Side-chain replacements in a minibinder against an acyl carrier protein

The target, an acyl carrier protein from Actinomycetes: MNKTDVVAVIIEELGARGCHLSGADLESDLIGAGMNSVNLVRVLSSLENRFDIEFDSSGFFTRPVTIARLEAEITSRVG

The starting 88-residue minibinder: DEQRRAFLQAALEIFEEAKRALRRAKAELEKADPAQRERLERLIAEIEAVLAKILELVFKFDKVDPETREEIFDDLKDLGDELRRILQ

Backbone model:
Amino acid sequence: MNKTDVVAVIIEELGARGCHLSGADLESDLIGAGMNSVNLVRVLSSLENRFDIEFDSSGFFTRPVTIARLEAEITSRVG
Amino acid sequence: DEQRRAFLQAALEIFEEAKRALRRAKAELEKADPAQRERLERLIAEIEAVLAKILELVFKFDKVDPETREEIFDDLKDLGDELRRILQ
Repeated sequence: MNKTDVVAVIIEELGARGCHLSGADLESDLIGAGMNSVNLVRVLSSLENRFDIEFDSSGFFTRPVTIARLEAEITSRVG
Repeated sequence: DEQRRAFLQAALEIFEEAKRALRRAKAELEKADPAQRERLERLIAEIEAVLAKILELVFKFDKVDPETREEIFDDLKDLGDELRRILQ
């Protein structure tokens, strides 16, 4: 699965929860763009399930969550 | 900044405990008959709410004054207790 395909899945999951972003928004802070914490948890959980991965929890505590970051973390963890 | 480090470590510990419980509950939901489905869905929702509340505390920790940070740390400890009650 390439970067473009992973980004598309992330955007789909965000859109399912009312967050309508595009490939132009890869570096947007999802919380700063209006996503509430419950929906963020659900997006992260859905992505972990769809890609069969586990995100590093401490990273969510120290840096903004962006589409680009989620893509990079997914790409590095799929095997 | 020792307070910040202690807070984030405690938050991580509770967050990871909740994430493990969430994965177990979702795995059980996949196998659940109709009699257990509603209970597992409520459990999943409660765990997700705890995870979300932890993130809210983490995201605001640096944005509030030092006196308020102590209250946030107490709120985190209460969330840990809430999680353990949920999982009993």

The binder began with two helices against the target. Helix 1 met target S57, S58 and F61 and made polar contacts with S45, E48 and E54. Helix 2 covered target I31, S37, V38, V41 and R42 and also reached F61. All structures and outcomes here were computed, not measured. Each mutant was made from the working design, the best so far, and compared with it.

A52L enlarged a helix 2 alanine that rested against target S37 and V38. The mutant scored far below the starting design. No reliable binding arrangement emerged, probably because leucine needed more room than this spot offered.

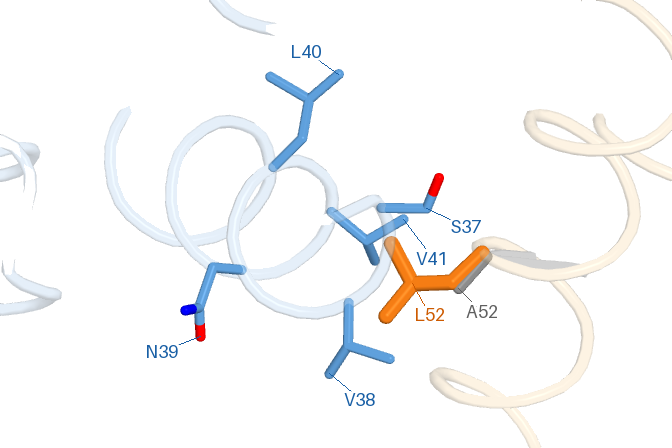
A52L overlaid on the earlier pose near target S37, V38 and V41, with the old side chain gray, the new one orange and target residues blue. The close-ups each come from a single predicted structure, whose polar contacts are dashed; the text goes by what most predictions agree on, which may be fewer bonds.

F15Y and I54L came together. Binder F15 lay against target S57 and F61, while I54 only grazed F61. The pair scored far below the starting design. Both new residues kept those contacts, but binder A11 left F61 and binder E48 lost its salt bridge to target R42. Neither replacement could be blamed separately.

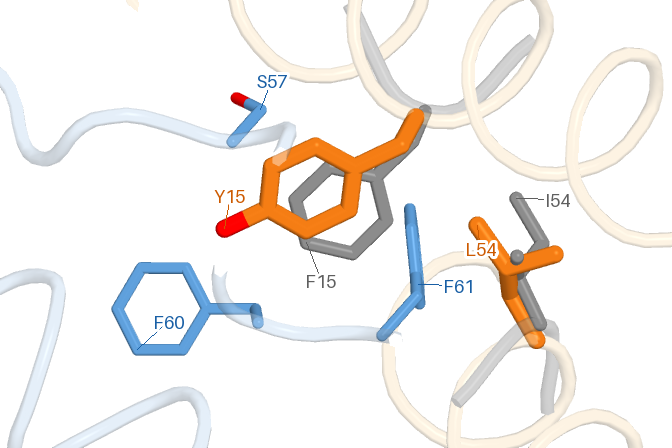
F15Y and I54L beside target S57, F60 and F61.

A52G removed the methyl group facing target S37 and V38. This scored far above the starting design and became the working design. Glycine only brushed the target, but binder K26 gained a salt bridge to target E48 and hydrogen bonds to N49 and the S45 backbone. Losing the methyl probably let the helices settle more favorably, outweighing glycine's usual cost to helix stability.

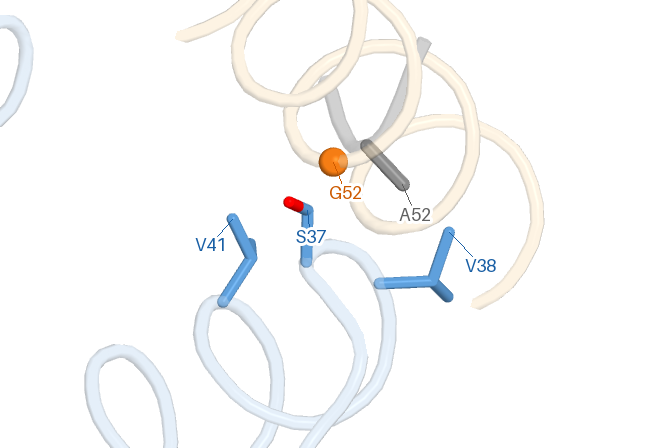
A52G facing target S37, V38 and V41.

F59W enlarged a helix 2 ring that touched target I31, F61 and R63. The score stayed about level, so phenylalanine remained. Tryptophan additionally reached target S37 and L40 and hydrogen-bonded to the F60 backbone, but binder K26 lost its salt bridge. Gains and losses may have cancelled.

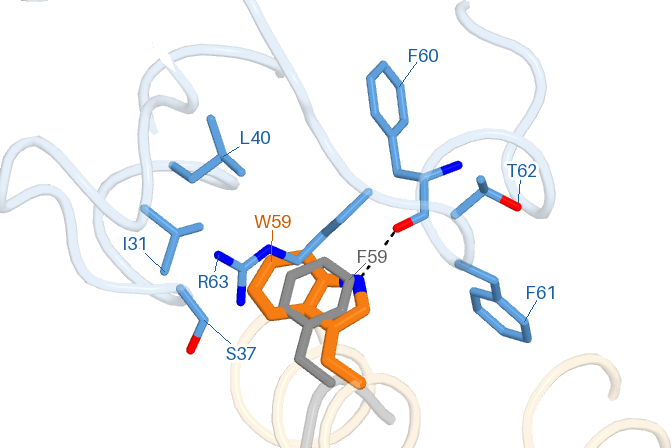
F59W among target I31, L40, F60, F61 and R63.

L51F and L55M changed two helix 2 leucines, both touching target V41, with L55 also against F61. Together they scored far below the working design. F51 stayed on V41, while M55 traded both partners for target F60. The leucines' shapes may have suited this hydrophobic patch better, though their contributions were not separated.

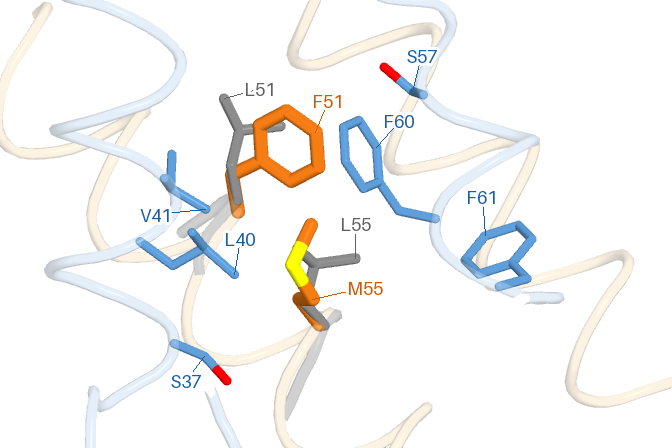
L51F and L55M near target V41, F60 and F61.

L12G was paired with L51M. Binder L12 had covered target S57, S58 and F61 from helix 1, and L51 touched V41. The result scored far below the working design. Methionine kept V41, but glycine scarcely reached F61, and binder F59 lost that ring too. Stripping hydrophobic cover from F61 was a plausible cause.

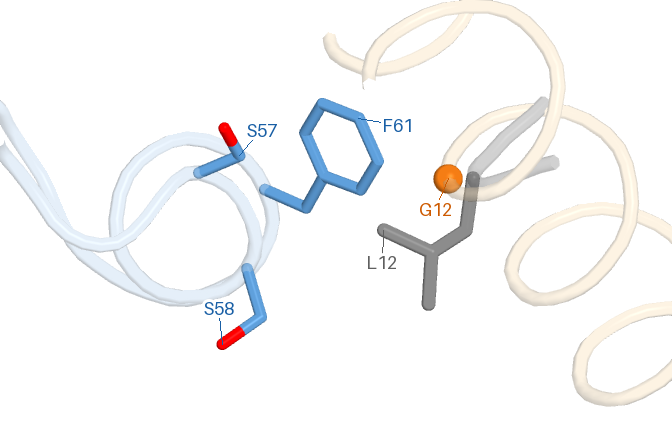
L12G beside target S57, S58 and F61.

K26R and F59N altered a lysine bonded to target S45, E48 and N49 and the ring against I31, F61 and R63. This mutant scored below the working design. Arginine kept a hydrogen bond to S45 but lacked the salt bridge, and the small, polar asparagine hardly reached I31 and S37. Either loss could have mattered.

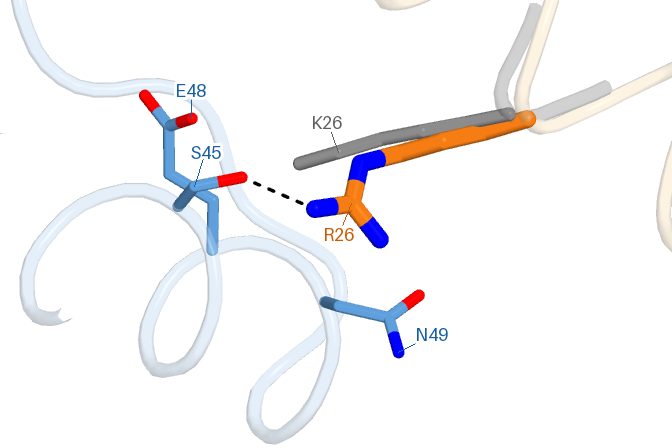
K26R beside target S45, E48 and N49.

L12W put a large ring in place of the leucine on target S57, S58 and F61. It scored below the working design. Tryptophan met both serines but missed F61, and binder F59 lost F61 and R63. Apparently bulk could not substitute for leucine's fit.

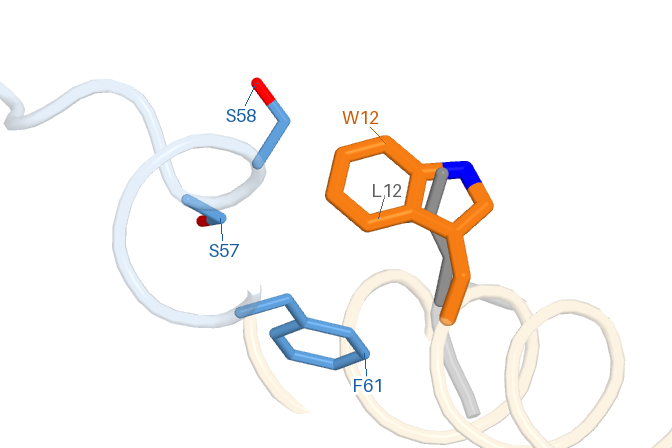
L12W near target S57, S58 and F61.

G52R introduced a long, charged side chain where glycine skimmed target S37, V38 and V41. The score fell far below that of the working design. The binder adopted another pose, with arginine touching target I31, salt-bridging to D29 and hydrogen-bonding to the F61 backbone. Like leucine, it probably could not fit the original space.

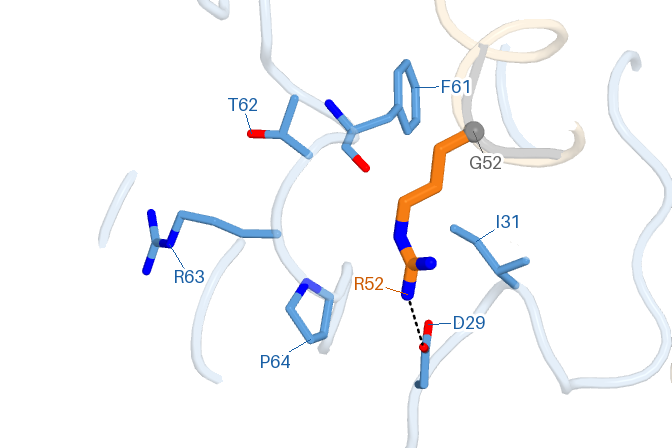
G52R with the earlier binder overlaid, near target D29, I31 and F61.

L55Y made the leucine against target V41 and F61 aromatic. This scored far below the working design. Tyrosine reached target L40, V41 and F60 and hydrogen-bonded to the F60 backbone, but left F61, while binder F59 lost I31 and F61. The larger ring seemed to gain contacts at its neighbor's expense.

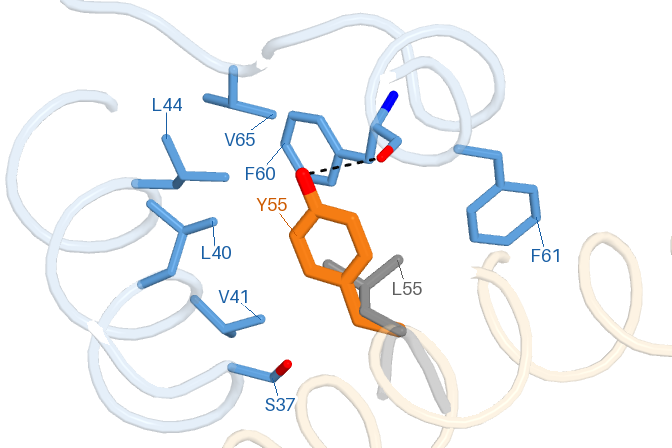
L55Y among target L40, V41, F60 and F61.

E48K reversed the charge of a helix 2 glutamate that leaned on target V41, salt-bridged to R42 and hydrogen-bonded to S45. The mutant scored below the working design. The pose changed, and lysine found no stable partner. Repulsion from target R42 was a likely reason.

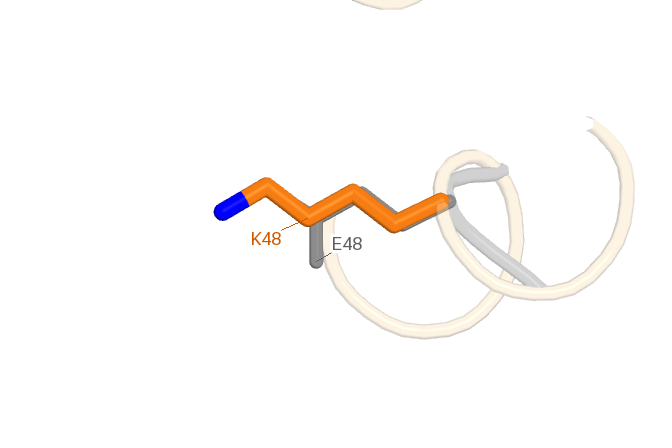
E48K with the earlier binder overlaid.

F15Y and F59Y added hydroxyls to the binder rings touching target S57 and F61 and target I31, F61 and R63, respectively. The pair scored above the working design, and both were carried forward. The rings kept their partners, and Y59 added a hydrogen bond to the target F60 backbone. That may have helped, though tryptophan had made such a bond without a net gain, and neither tyrosine was tested alone. The result also cast suspicion on I54L in the earlier F15Y pair, although the background differed.

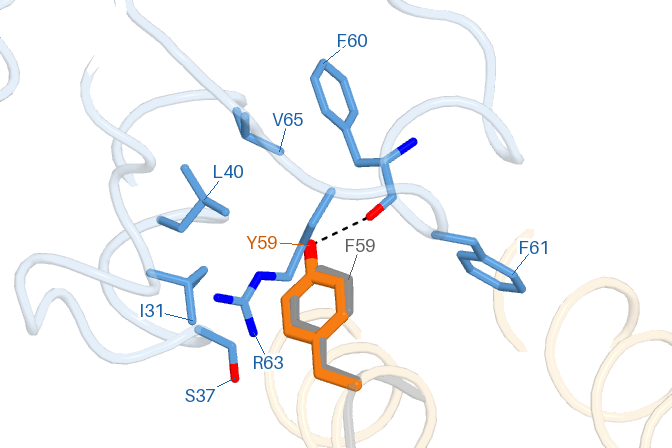
F59Y near target I31, F60, F61 and R63.

L51M, now alone, replaced the leucine on target V41. It scored about even with the working design and was not kept. Methionine held the same contact, suggesting that a flexible hydrophobic chain sufficed and that L12G had driven the earlier double mutant's drop.

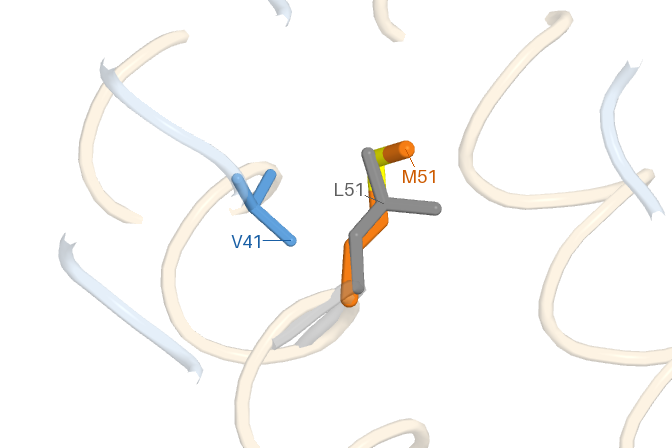
L51M beside target V41.

A11I and E48R changed the helix 1 alanine against target F61 and the glutamate engaging V41, R42 and S45. They scored far below the working design. In a different pose, isoleucine merely grazed target V41 and arginine had no lasting contact. Charge reversal probably hurt again, and isoleucine may have added crowding.

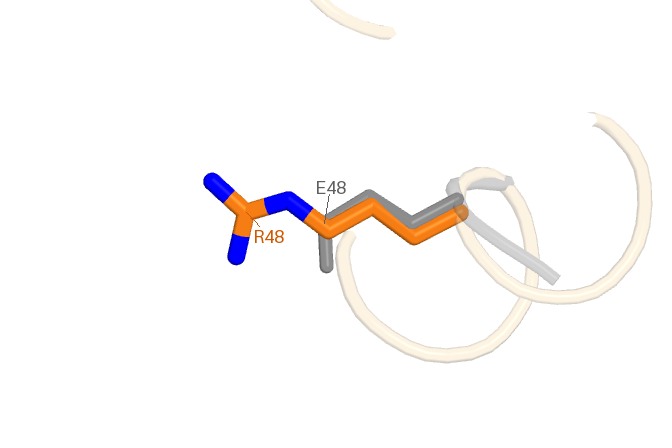
E48R with the earlier binder overlaid.

D1S replaced the binder's first residue, which made no persistent target contact. The mutant scored far below the working design. Serine had no partner either, and binder Y59 lost its hydrogen bond to the target F60 backbone. The contacts did not explain how so distant a change had so large an effect.

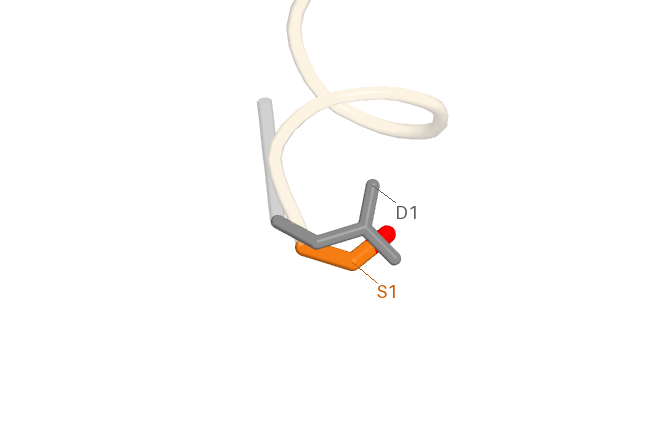
D1S at the binder's N-terminus.

L51M and Y59W combined changes to the leucine on target V41 and the tyrosine touching I31, F61 and R63 and bonded to F60. The score was essentially unchanged, and the working design stood. Methionine kept V41, and tryptophan retained the backbone bond while adding target S37 and L40, but binder K26 lost N49. Again, wider contact seemed to be offset elsewhere.

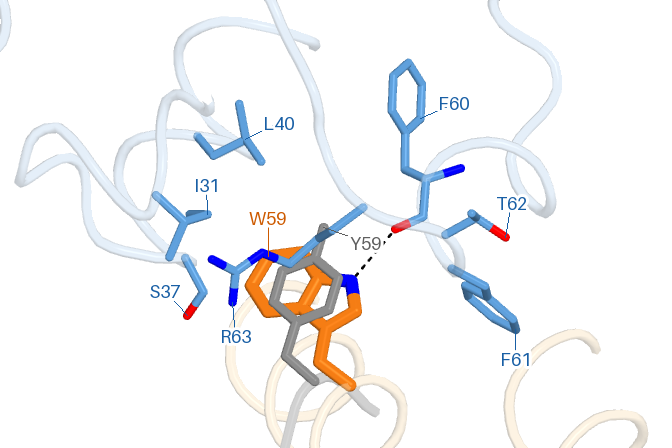
Y59W among target I31, S37, L40, F60 and F61.

E56T shortened a helix 2 glutamate that only brushed target S37. It scored below the working design. Threonine hydrogen-bonded to S37, but binder L55 lost target V41. The new bond perhaps could not repay that loss or threonine's poorer helix propensity.

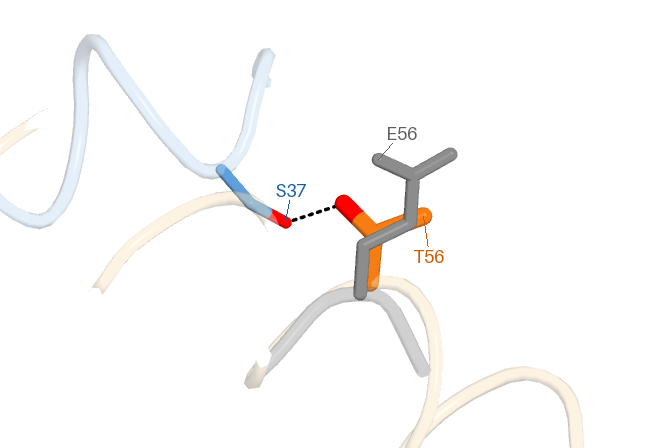
E56T beside target S37.

V58A trimmed a helix 2 valine resting on target F61. This one scored far below the working design. Alanine still touched F61 and binder I54 now reached it, but binder K26 and E48 lost some contacts around target S45 and N49. The smaller side chain may have let the helices shift out of position.

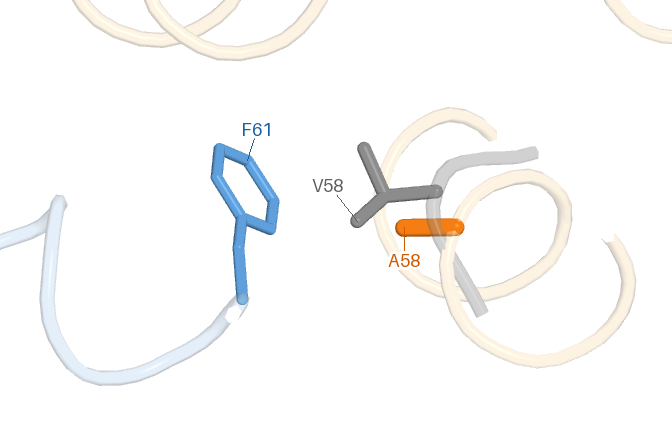
V58A against target F61.

The best design overall carried A52G, F15Y and F59Y. It scored far above the start, with a confidently predicted interface: DEQRRAFLQAALEIYEEAKRALRRAKAELEKADPAQRERLERLIAEIEAVLGKILELVYKFDKVDPETREEIFDDLKDLGDELRRILQ

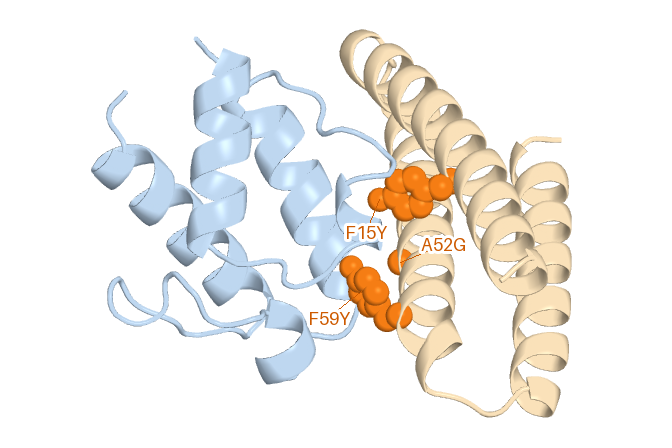
The final complex, with the target pale blue, the binder pale orange and the changed side chains as orange spheres.

The predictions favored a closely fitted hydrophobic face around target F61, built from binder A11, L12, Y15, L55, V58 and Y59. Leucine suited positions 12 and 55, and valine outdid alanine at 58. Position 59 accommodated aromatic rings, with tyrosine or tryptophan also bonding to the target F60 backbone. Leucine or methionine served at 51, against target V41. Position 52, opposite target S37 and V38, did best with glycine.

On the polar side, the favored design had an acidic binder E48 facing target R42, with binder K19 and R23 paired to target E48 and E54, and binder K26 bonding to target S45 and N49. The predictions argued against bulk at 52, positive charge at binder position 48, larger rings at 12 or 55, and stripping cover from target F61. They also favored keeping binder D1 and E56, despite their minimal contact with the target.